# Mutational analysis of a minibinder against UPF0235 protein KC594_11925

The target is UPF0235 protein KC594_11925 from Nitrospiraceae.

Target sequence: MVDDYIHETADGVILRVYAQPRASKTAYVGPHGEKGLKFTLAAPPVEGEANEMLCAFLAKQLQLPKGAVIMISGSGSRHKRIRLTGISIEKVKQYFRKWK

Starting minibinder: SNYTDEEIDVYAFQYRFYKNKYRRAILKRKEGKRASKREREEIERELQRAKRNFQKFLEWIKKKLDPEDFERFLKRIKQ

Folding the sequences together gives this model.
């Protein structure tokens, strides 16, 4: 379930993300088993740039400032945790439930 | 055409992403001309990396999109 990977903390909404680099495009793919919300990331996949692209993509999709989307763990891993500020958990959940 | 409007919009987003990183690196070099030698060398490495990535994306997108889709892409990035 999408909701299993979205939770609220005192510091914002945390996403558990599974990122697949070296794809043809940057996109949200959907929940990925027990690994998280799956995103593909476009080539070229350069460490750091893929993370920045993912955060910029999320900010654009959720209509948030770039500074409101911070990767808090997993910078060198496909398994990432991303903090969102300035958005309610209910609005985040609605966005991901309607993805198609 | 081989791609949806949504797919073309994502490619336009990717273009803006690489272009903006290159533009910010140019600005950082301009603003950092009084930095230490080590800092200026790192700024220059970042600039060359951003330039290469933008150029690689441009080469890649030209090969990926047929002329019709490339025109759609060009219209998107001019918004």
């Amino acid at each position: 379930m999408v909701d299993d990977y979205i939770h609220e903390t005192a510091d914002g909404v945390i996403l558990r993300v599974y990122a697949q680099p070296r794809a043809s495009k940057t996109a949200y793919v959907g929940p990925h088993g027990e690994k998280g919300l799956k995103f593909t990331l476009a080539a070229p996949p350069v460490e750091g740039e893929a993370n920045e692209m993912l955060c910029a993509f999320l900010a654009k999709q959720l209509q948030l400032p770039k500074g409101a989307v911070i990767m808090i763990s997993g910078s060198g891993s496909r398994h990432k945790r991303i903090r969102l500020t300035g958005i309610s958990i209910e609005k985040v959940k609605q966005y991901f439930r309607k993805w198609k | 055409s081989n791609y949806t409007d949504e797919e073309i919009d994502v490619y336009a987003f990717q273009y803006r992403f690489y272009k903006n990183k290159y533009r910010r690196a140019i600005l950082k070099r301009k603003e950092g001309k009084r930095a230490s030698k080590r800092e200026r060398e790192e700024i220059e490495r970042e600039l060359q990396r951003a330039k290469r990535n933008f150029q690689k994306f441009l080469e890649w997108i030209k090969k990926k999109l047929d002329p019709e889709d490339f025109e759609r892409f060009l219209k998107r990035i001019k918004q």

All structures and effects on binding are computed estimates, and none has been tested by experiment.

## The hydrophobic patch and the Lys25 loop

The first variant changes binder phenylalanine 13 to leucine, tryptophan 60 to glutamine and lysine 64 to glutamine. Phe13 lies against target Met53, Ala56, Phe57 and Lys60, while the other two graze target Ser24. Predicted binding is reduced, and the starting sequence remains the working design. The model finds no reliable placement; leucine may cover the hydrophobic patch less fully, although the glutamines could also contribute.

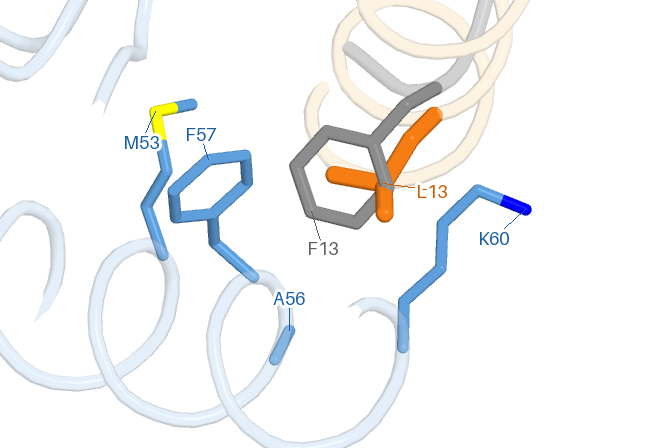
Phenylalanine 13 to leucine, with the old side chain gray, the new one orange, and target Met53, Ala56, Phe57 and Lys60 blue. Dashes in these pictures mark polar contacts in a single prediction; some don't hold up in repeat predictions, and the text doesn't count them.

Glutamate 7 to aspartate shortens a first-helix side chain that forms a salt bridge with target Lys25. The modelled interaction gets stronger, and the mutation is kept. Asp7 retains the bridge and also rests against Lys25. Binder Val10 gains contact with target Phe57, Trp60 meets target Ala43, and Lys64 hydrogen-bonds to the target's Ser24 backbone. The shorter acid probably lets the binder sit closer.

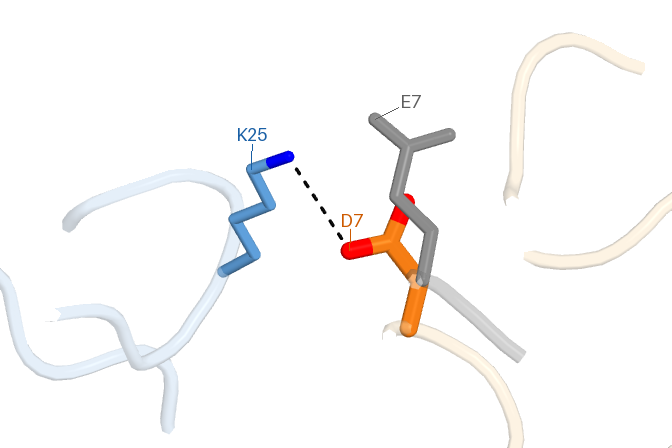
Glutamate 7 to aspartate beside target Lys25.

Valine 10 to asparagine, glutamine 14 to leucine and tyrosine 18 to phenylalanine alter one face of the first helix. Val10 touches target Thr26 and Phe57, Gln14 target Met53, and Tyr18 target Val46 and Met53. The combination is computed to be unfavorable. Asn10 only skims the target, Leu14 stays on Met53, and Phe18 exchanges Met53 for target Pro44. Looser packing at position 10 and loss of binder Lys64's hydrogen bond may outweigh new contacts with target Pro45.

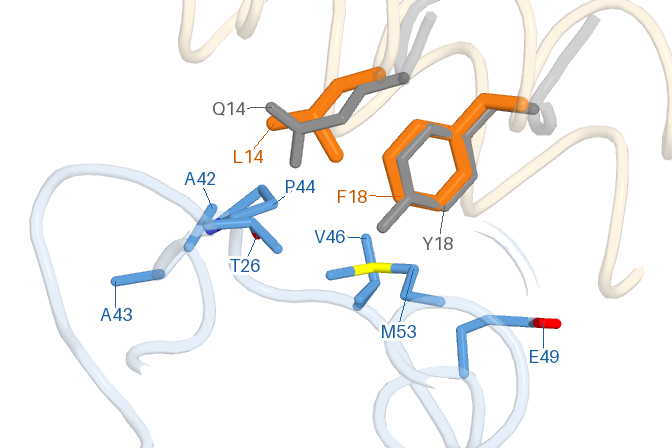
Tyrosine 18 to phenylalanine and glutamine 14 to leucine near target Pro44, Val46 and Met53.

## The target helix around Met53

The next variant changes aspartate 9 to glutamine, phenylalanine 17 to tyrosine, arginine 24 to lysine and arginine 52 to threonine. Phe17 covers target Glu52, Met53 and Ala56, Arg24 lies near the like-charged target Lys66, and the others lack lasting contacts. Predicted binding is greatly reduced, with no dependable bound arrangement. Burying a hydroxyl at position 17 is one possible cost.

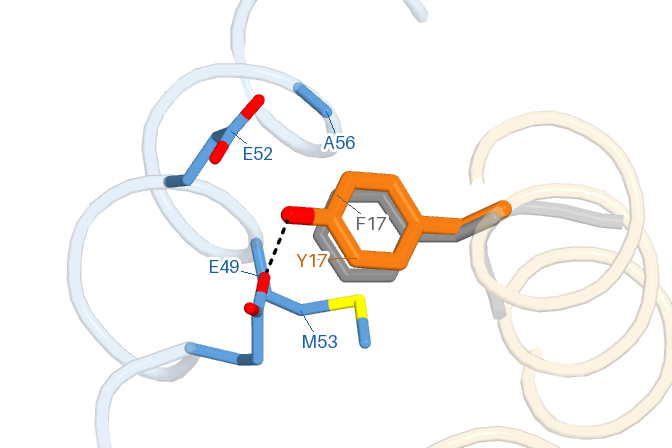
Phenylalanine 17 to tyrosine with target Glu49, Glu52, Met53 and Ala56.

Phenylalanine 13 to lysine, made alone, replaces the ring lying on target Met53, Ala56, Phe57 and Lys60. It is predicted to be highly damaging, and the binder's position becomes uncertain. A flexible, charged side chain probably suits neither the nonpolar patch nor the nearby target lysine.

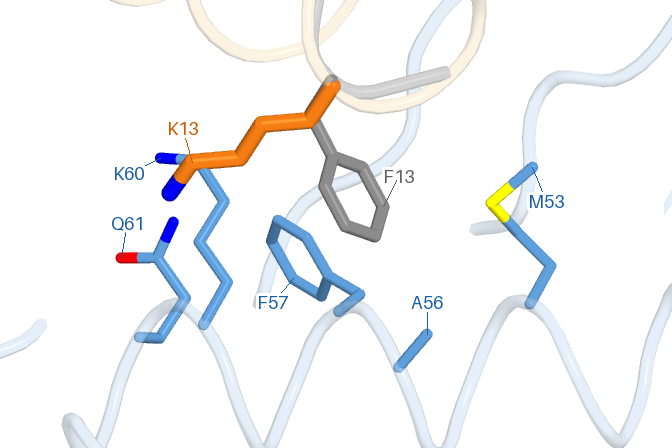
Phenylalanine 13 to lysine, overlaid on the earlier pose, with target Met53, Ala56, Phe57 and Lys60.

## The Ser24 backbone and neighboring surfaces

Tyrosine 11 to phenylalanine is combined with glutamine 14 to aspartate, lysine 21 to arginine and alanine 35 to glycine. Tyr11 hydrogen-bonds to the target's Ser24 backbone, Gln14 touches target Met53, and Lys21 pairs with target Glu49 and Glu52; Ala35, in a binder loop, has no steady partner. The modelled interaction gets much weaker. No clear complex emerges, but a charge beside Met53 could be costly.

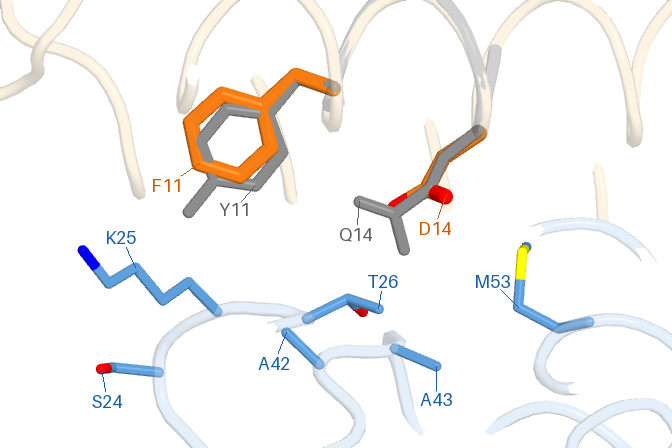
Glutamine 14 to aspartate and tyrosine 11 to phenylalanine, overlaid on the earlier pose, near target Ser24, Lys25 and Met53.

Tyrosine 11 to phenylalanine next accompanies lysine 51 to glutamate and lysine 64 to histidine. Tyr11 and Lys64 both hydrogen-bond to the target's Ser24 backbone, whereas Lys51 makes no persistent contact. By the model, this variant is far less likely to bind. Without a trustworthy placement, contacts cannot explain why.

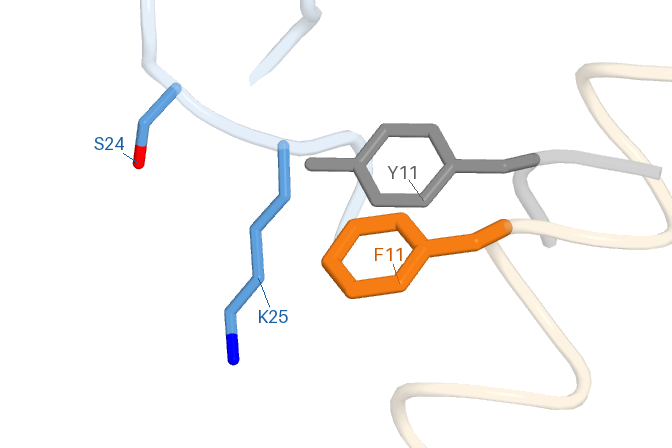
Tyrosine 11 to phenylalanine beside target Ser24 and Lys25.

Another variant joins tyrosine 11 to phenylalanine and lysine 64 to histidine with glutamine 14 to leucine and tyrosine 18 to phenylalanine. Tyr11 and Lys64 bond to target Ser24, while Gln14 and Tyr18 touch target Met53. Predicted binding is improved, and all four enter the working design. Phe11 lies against target Lys25, His64 keeps the Ser24 bond and adds packing, and Leu14 and Phe18 both contact Met53. Nonpolar groups plausibly suit that methionine. Each mutation also occurs in an unfavorable variant, so the combination appears to matter.

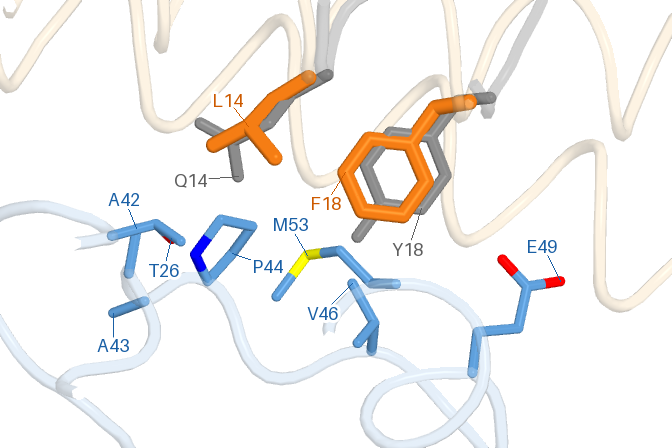
Tyrosine 18 to phenylalanine and glutamine 14 to leucine near target Ala42, Val46 and Met53.

## Aromatic contacts and the Pro44 loop

Phenylalanine 13 to aspartate comes with phenylalanine 18 to tyrosine, arginine 49 to asparagine and histidine 64 to tyrosine. Phe13 contacts target Ala56, Phe57 and Lys60, and Phe18 target Val46 and Met53; Arg49 brushes target Glu49, and His64 bonds to target Ser24. The set is computed to be strongly unfavorable and yields no settled pose. As with lysine, a charge at position 13 is a likely cause.

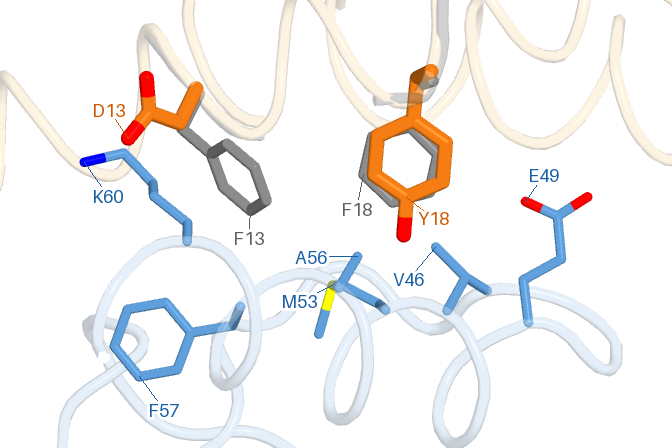
Phenylalanine 18 to tyrosine and phenylalanine 13 to aspartate, overlaid on the earlier pose, with target Val46, Met53 and Phe57.

On the binder's second helix, a variant changes arginine 52 to serine, lysine 56 to arginine and phenylalanine 57 to arginine. Arg52 has no regular partner, Lys56 grazes target Pro44 and Pro45, and binder Phe57 rests on that Pro44. Predicted binding is sharply reduced. Arg57 scarcely reaches target Ala42, the binder shifts, and its Asp7 loses the salt bridge to target Lys25. Disturbed packing at the proline loop may spread across the interface.

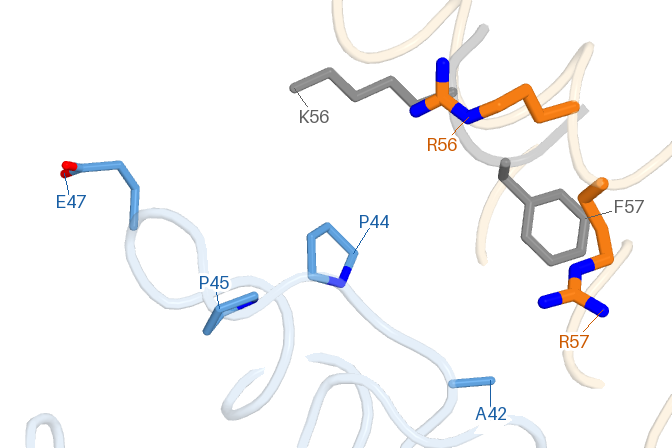
Phenylalanine 57 to arginine and lysine 56 to arginine near target Ala42, Pro44 and Pro45.

Glutamate 6 to alanine, phenylalanine 17 to histidine and arginine 24 to tyrosine follow. Glu6 lightly touches target Gln61, Phe17 covers target Glu52, Met53 and Ala56, and Arg24 sits near target Lys66. The modelled interaction becomes far weaker, leaving the geometry unresolved. Histidine may be too small and polar for this surface, though its effect is not isolated.

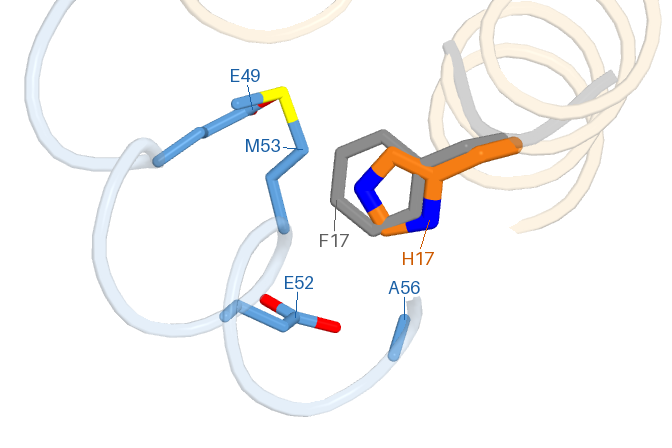
Phenylalanine 17 to histidine, overlaid on the earlier pose, with target Glu52, Met53 and Ala56.

## The edge near Thr26 and Trp99

Glutamate 6 to arginine is tested with valine 10 to asparagine and arginine 29 to tyrosine. Glu6 skims target Gln61, Val10 meets target Phe57, and Arg29 has no stable contact. The set is predicted to be advantageous and is carried forward. Arg6 reaches target Trp99, while Asn10 keeps the Phe57 contact and hydrogen-bonds to the target's Thr26 backbone; Tyr29 remains unengaged. The arginine–aromatic contact may help, as may the hydrogen bond, which the earlier Asn10 variant lacks.

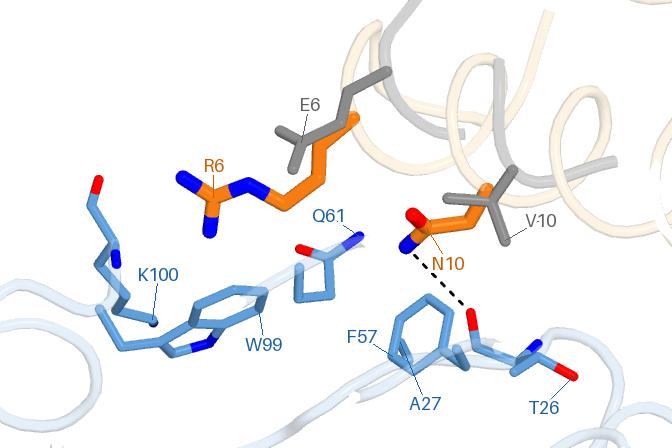
Valine 10 to asparagine and glutamate 6 to arginine with target Thr26, Phe57 and Trp99.

The next mutations are arginine 6 to lysine, asparagine 10 to histidine and lysine 21 to asparagine. Arg6 contacts target Trp99, Asn10 target Thr26 and Phe57, and Lys21 target Glu49 and Glu52. The model makes this variant much less likely to bind and cannot place it reliably. Removing the charge that pairs with those glutamates is a plausible contributor.

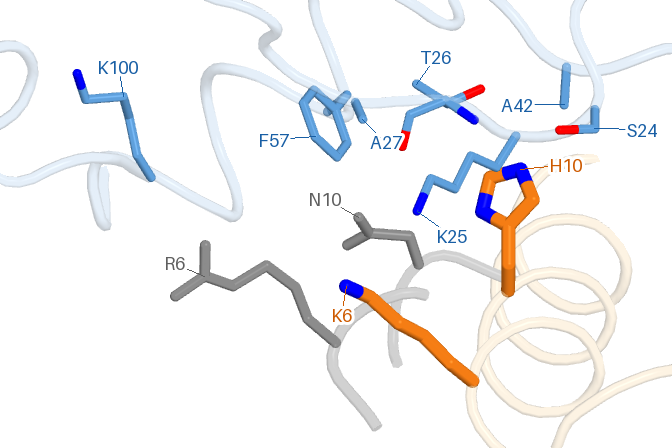
Asparagine 10 to histidine and arginine 6 to lysine near target Thr26, Phe57 and Lys100.

## The span from Lys25 to Glu52

Phenylalanine 11 to aspartate, phenylalanine 17 to methionine and asparagine 53 to isoleucine involve both binder helices. Phe11 leans on target Lys25, Phe17 on target Glu52, Met53 and Ala56, and Asn53 on target Val46. Together they are predicted to be severely damaging. No well-defined complex remains, perhaps because two broad aromatic surfaces disappear at once.

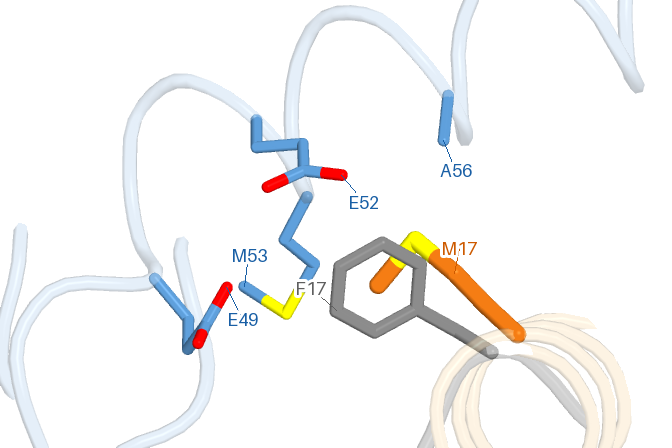
Phenylalanine 17 to methionine, overlaid on the earlier pose, with target Glu52, Met53 and Ala56.

Aspartate 7 to methionine accompanies phenylalanine 11 to leucine and lysine 56 to leucine. Asp7 and Phe11 both contact target Lys25, while Lys56 now lacks a steady partner. Predicted binding is greatly reduced, and the placement is uncertain. Losing both the salt bridge and the ring may leave Lys25 poorly held.

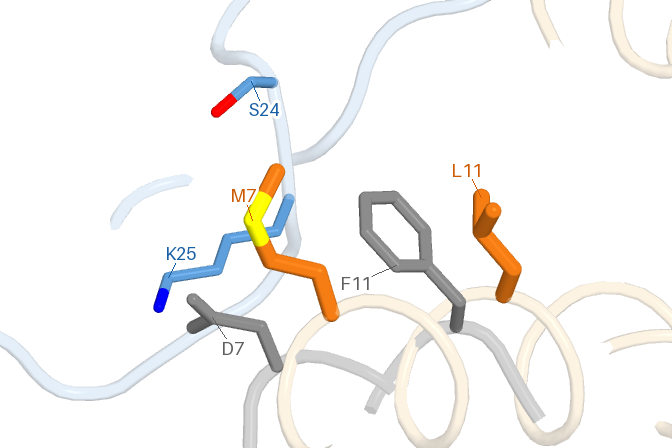
Aspartate 7 to methionine and phenylalanine 11 to leucine beside target Ser24 and Lys25.

Asparagine 10 to threonine is combined with lysine 21 to arginine and leucine 27 to glutamate. Asn10 bonds to target Thr26, Lys21 bridges target Glu49 and Glu52, and Leu27 makes no lasting contact. The result is computed to be very unfavorable, with no credible pose. Threonine may not reach the backbone, or arginine may fit the glutamates poorly despite keeping the charge.

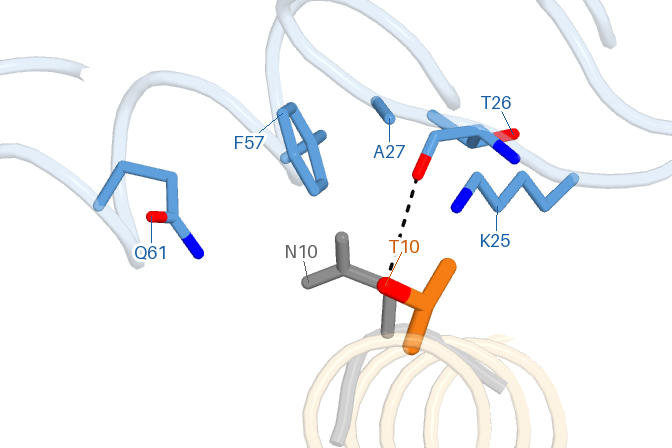
Asparagine 10 to threonine near target Thr26, Ala27 and Phe57.

Another variant changes aspartate 7 to tryptophan, phenylalanine 18 to tyrosine and phenylalanine 57 to arginine. The old residues contact target Lys25, Val46 and Pro44, respectively. The modelled interaction gets stronger, and all three are kept. Trp7 spreads over target Lys25 and Ala27. Tyr18 and Arg57 both hydrogen-bond to the target's Ala42 backbone, and Tyr18 also bonds to target Glu49 and touches Met53. These gains appear to outweigh the lost Asp7 salt bridge and the lost links from binder Asn10 to target Thr26 and binder Lys21 to target Glu49. Tyr18 and Arg57 occur separately in much weaker variants by the model, so their value probably depends on context.

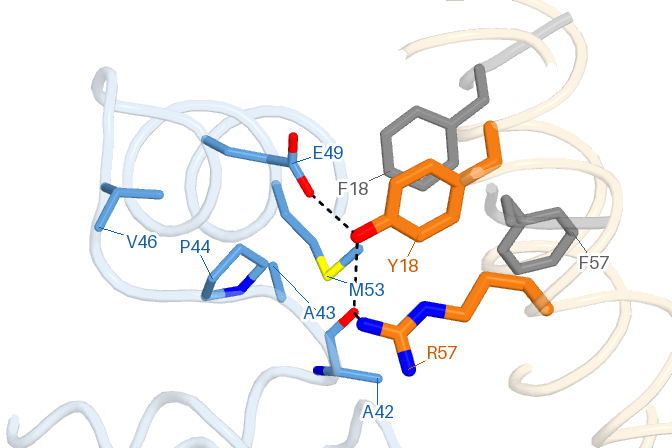
Phenylalanine 18 to tyrosine and phenylalanine 57 to arginine with target Ala42, Pro44, Glu49 and Met53.

## The whole interface

This working design is the best overall, with a confidently modelled interface and predicted binding far improved over the start.

Final sequence: SNYTDRWIDNFAFLYRFYKNKYRRAILKYKEGKRASKREREEIERELQRAKRNFQKRLEWIKKHLDPEDFERFLKRIKQ

It carries the substituted residues Arg6, Trp7, Asn10, Phe11, Leu14, Tyr29, Arg57 and His64, with Tyr18 restored.

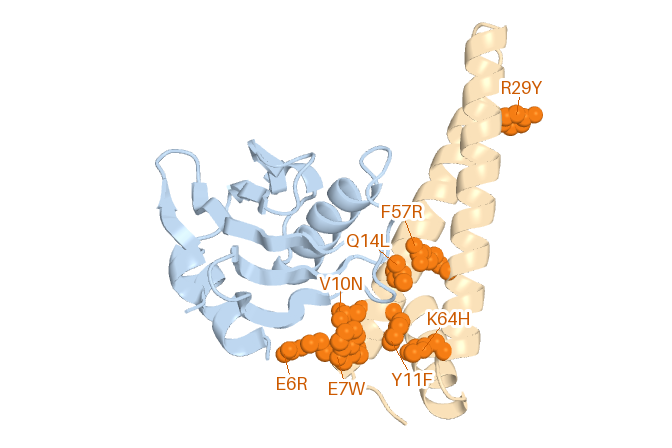
The final complex, with the target pale blue, the binder pale orange and side chains that differ from the start as orange spheres.

The predictions favor a nonpolar binder core of Phe13, Leu14 and Phe17 against the target helix around Met53. Target Lys25 is best matched by aromatic residues at binder positions 7 and 11, although a short acid also serves at 7. Around the core, the favored arrangement has binder Tyr18 and Arg57 hydrogen-bonding to the target's Ala42 backbone, Lys21 and Arg24 pairing with target Glu52, Asn10 against target Phe57, and Arg6 against target Trp99.

The clearest feature to avoid is a charge at binder position 13. The predictions also disfavor variants that replace binder Phe17 or Lys21, or put an acid at position 11 or 14, although that evidence comes only from combined mutations.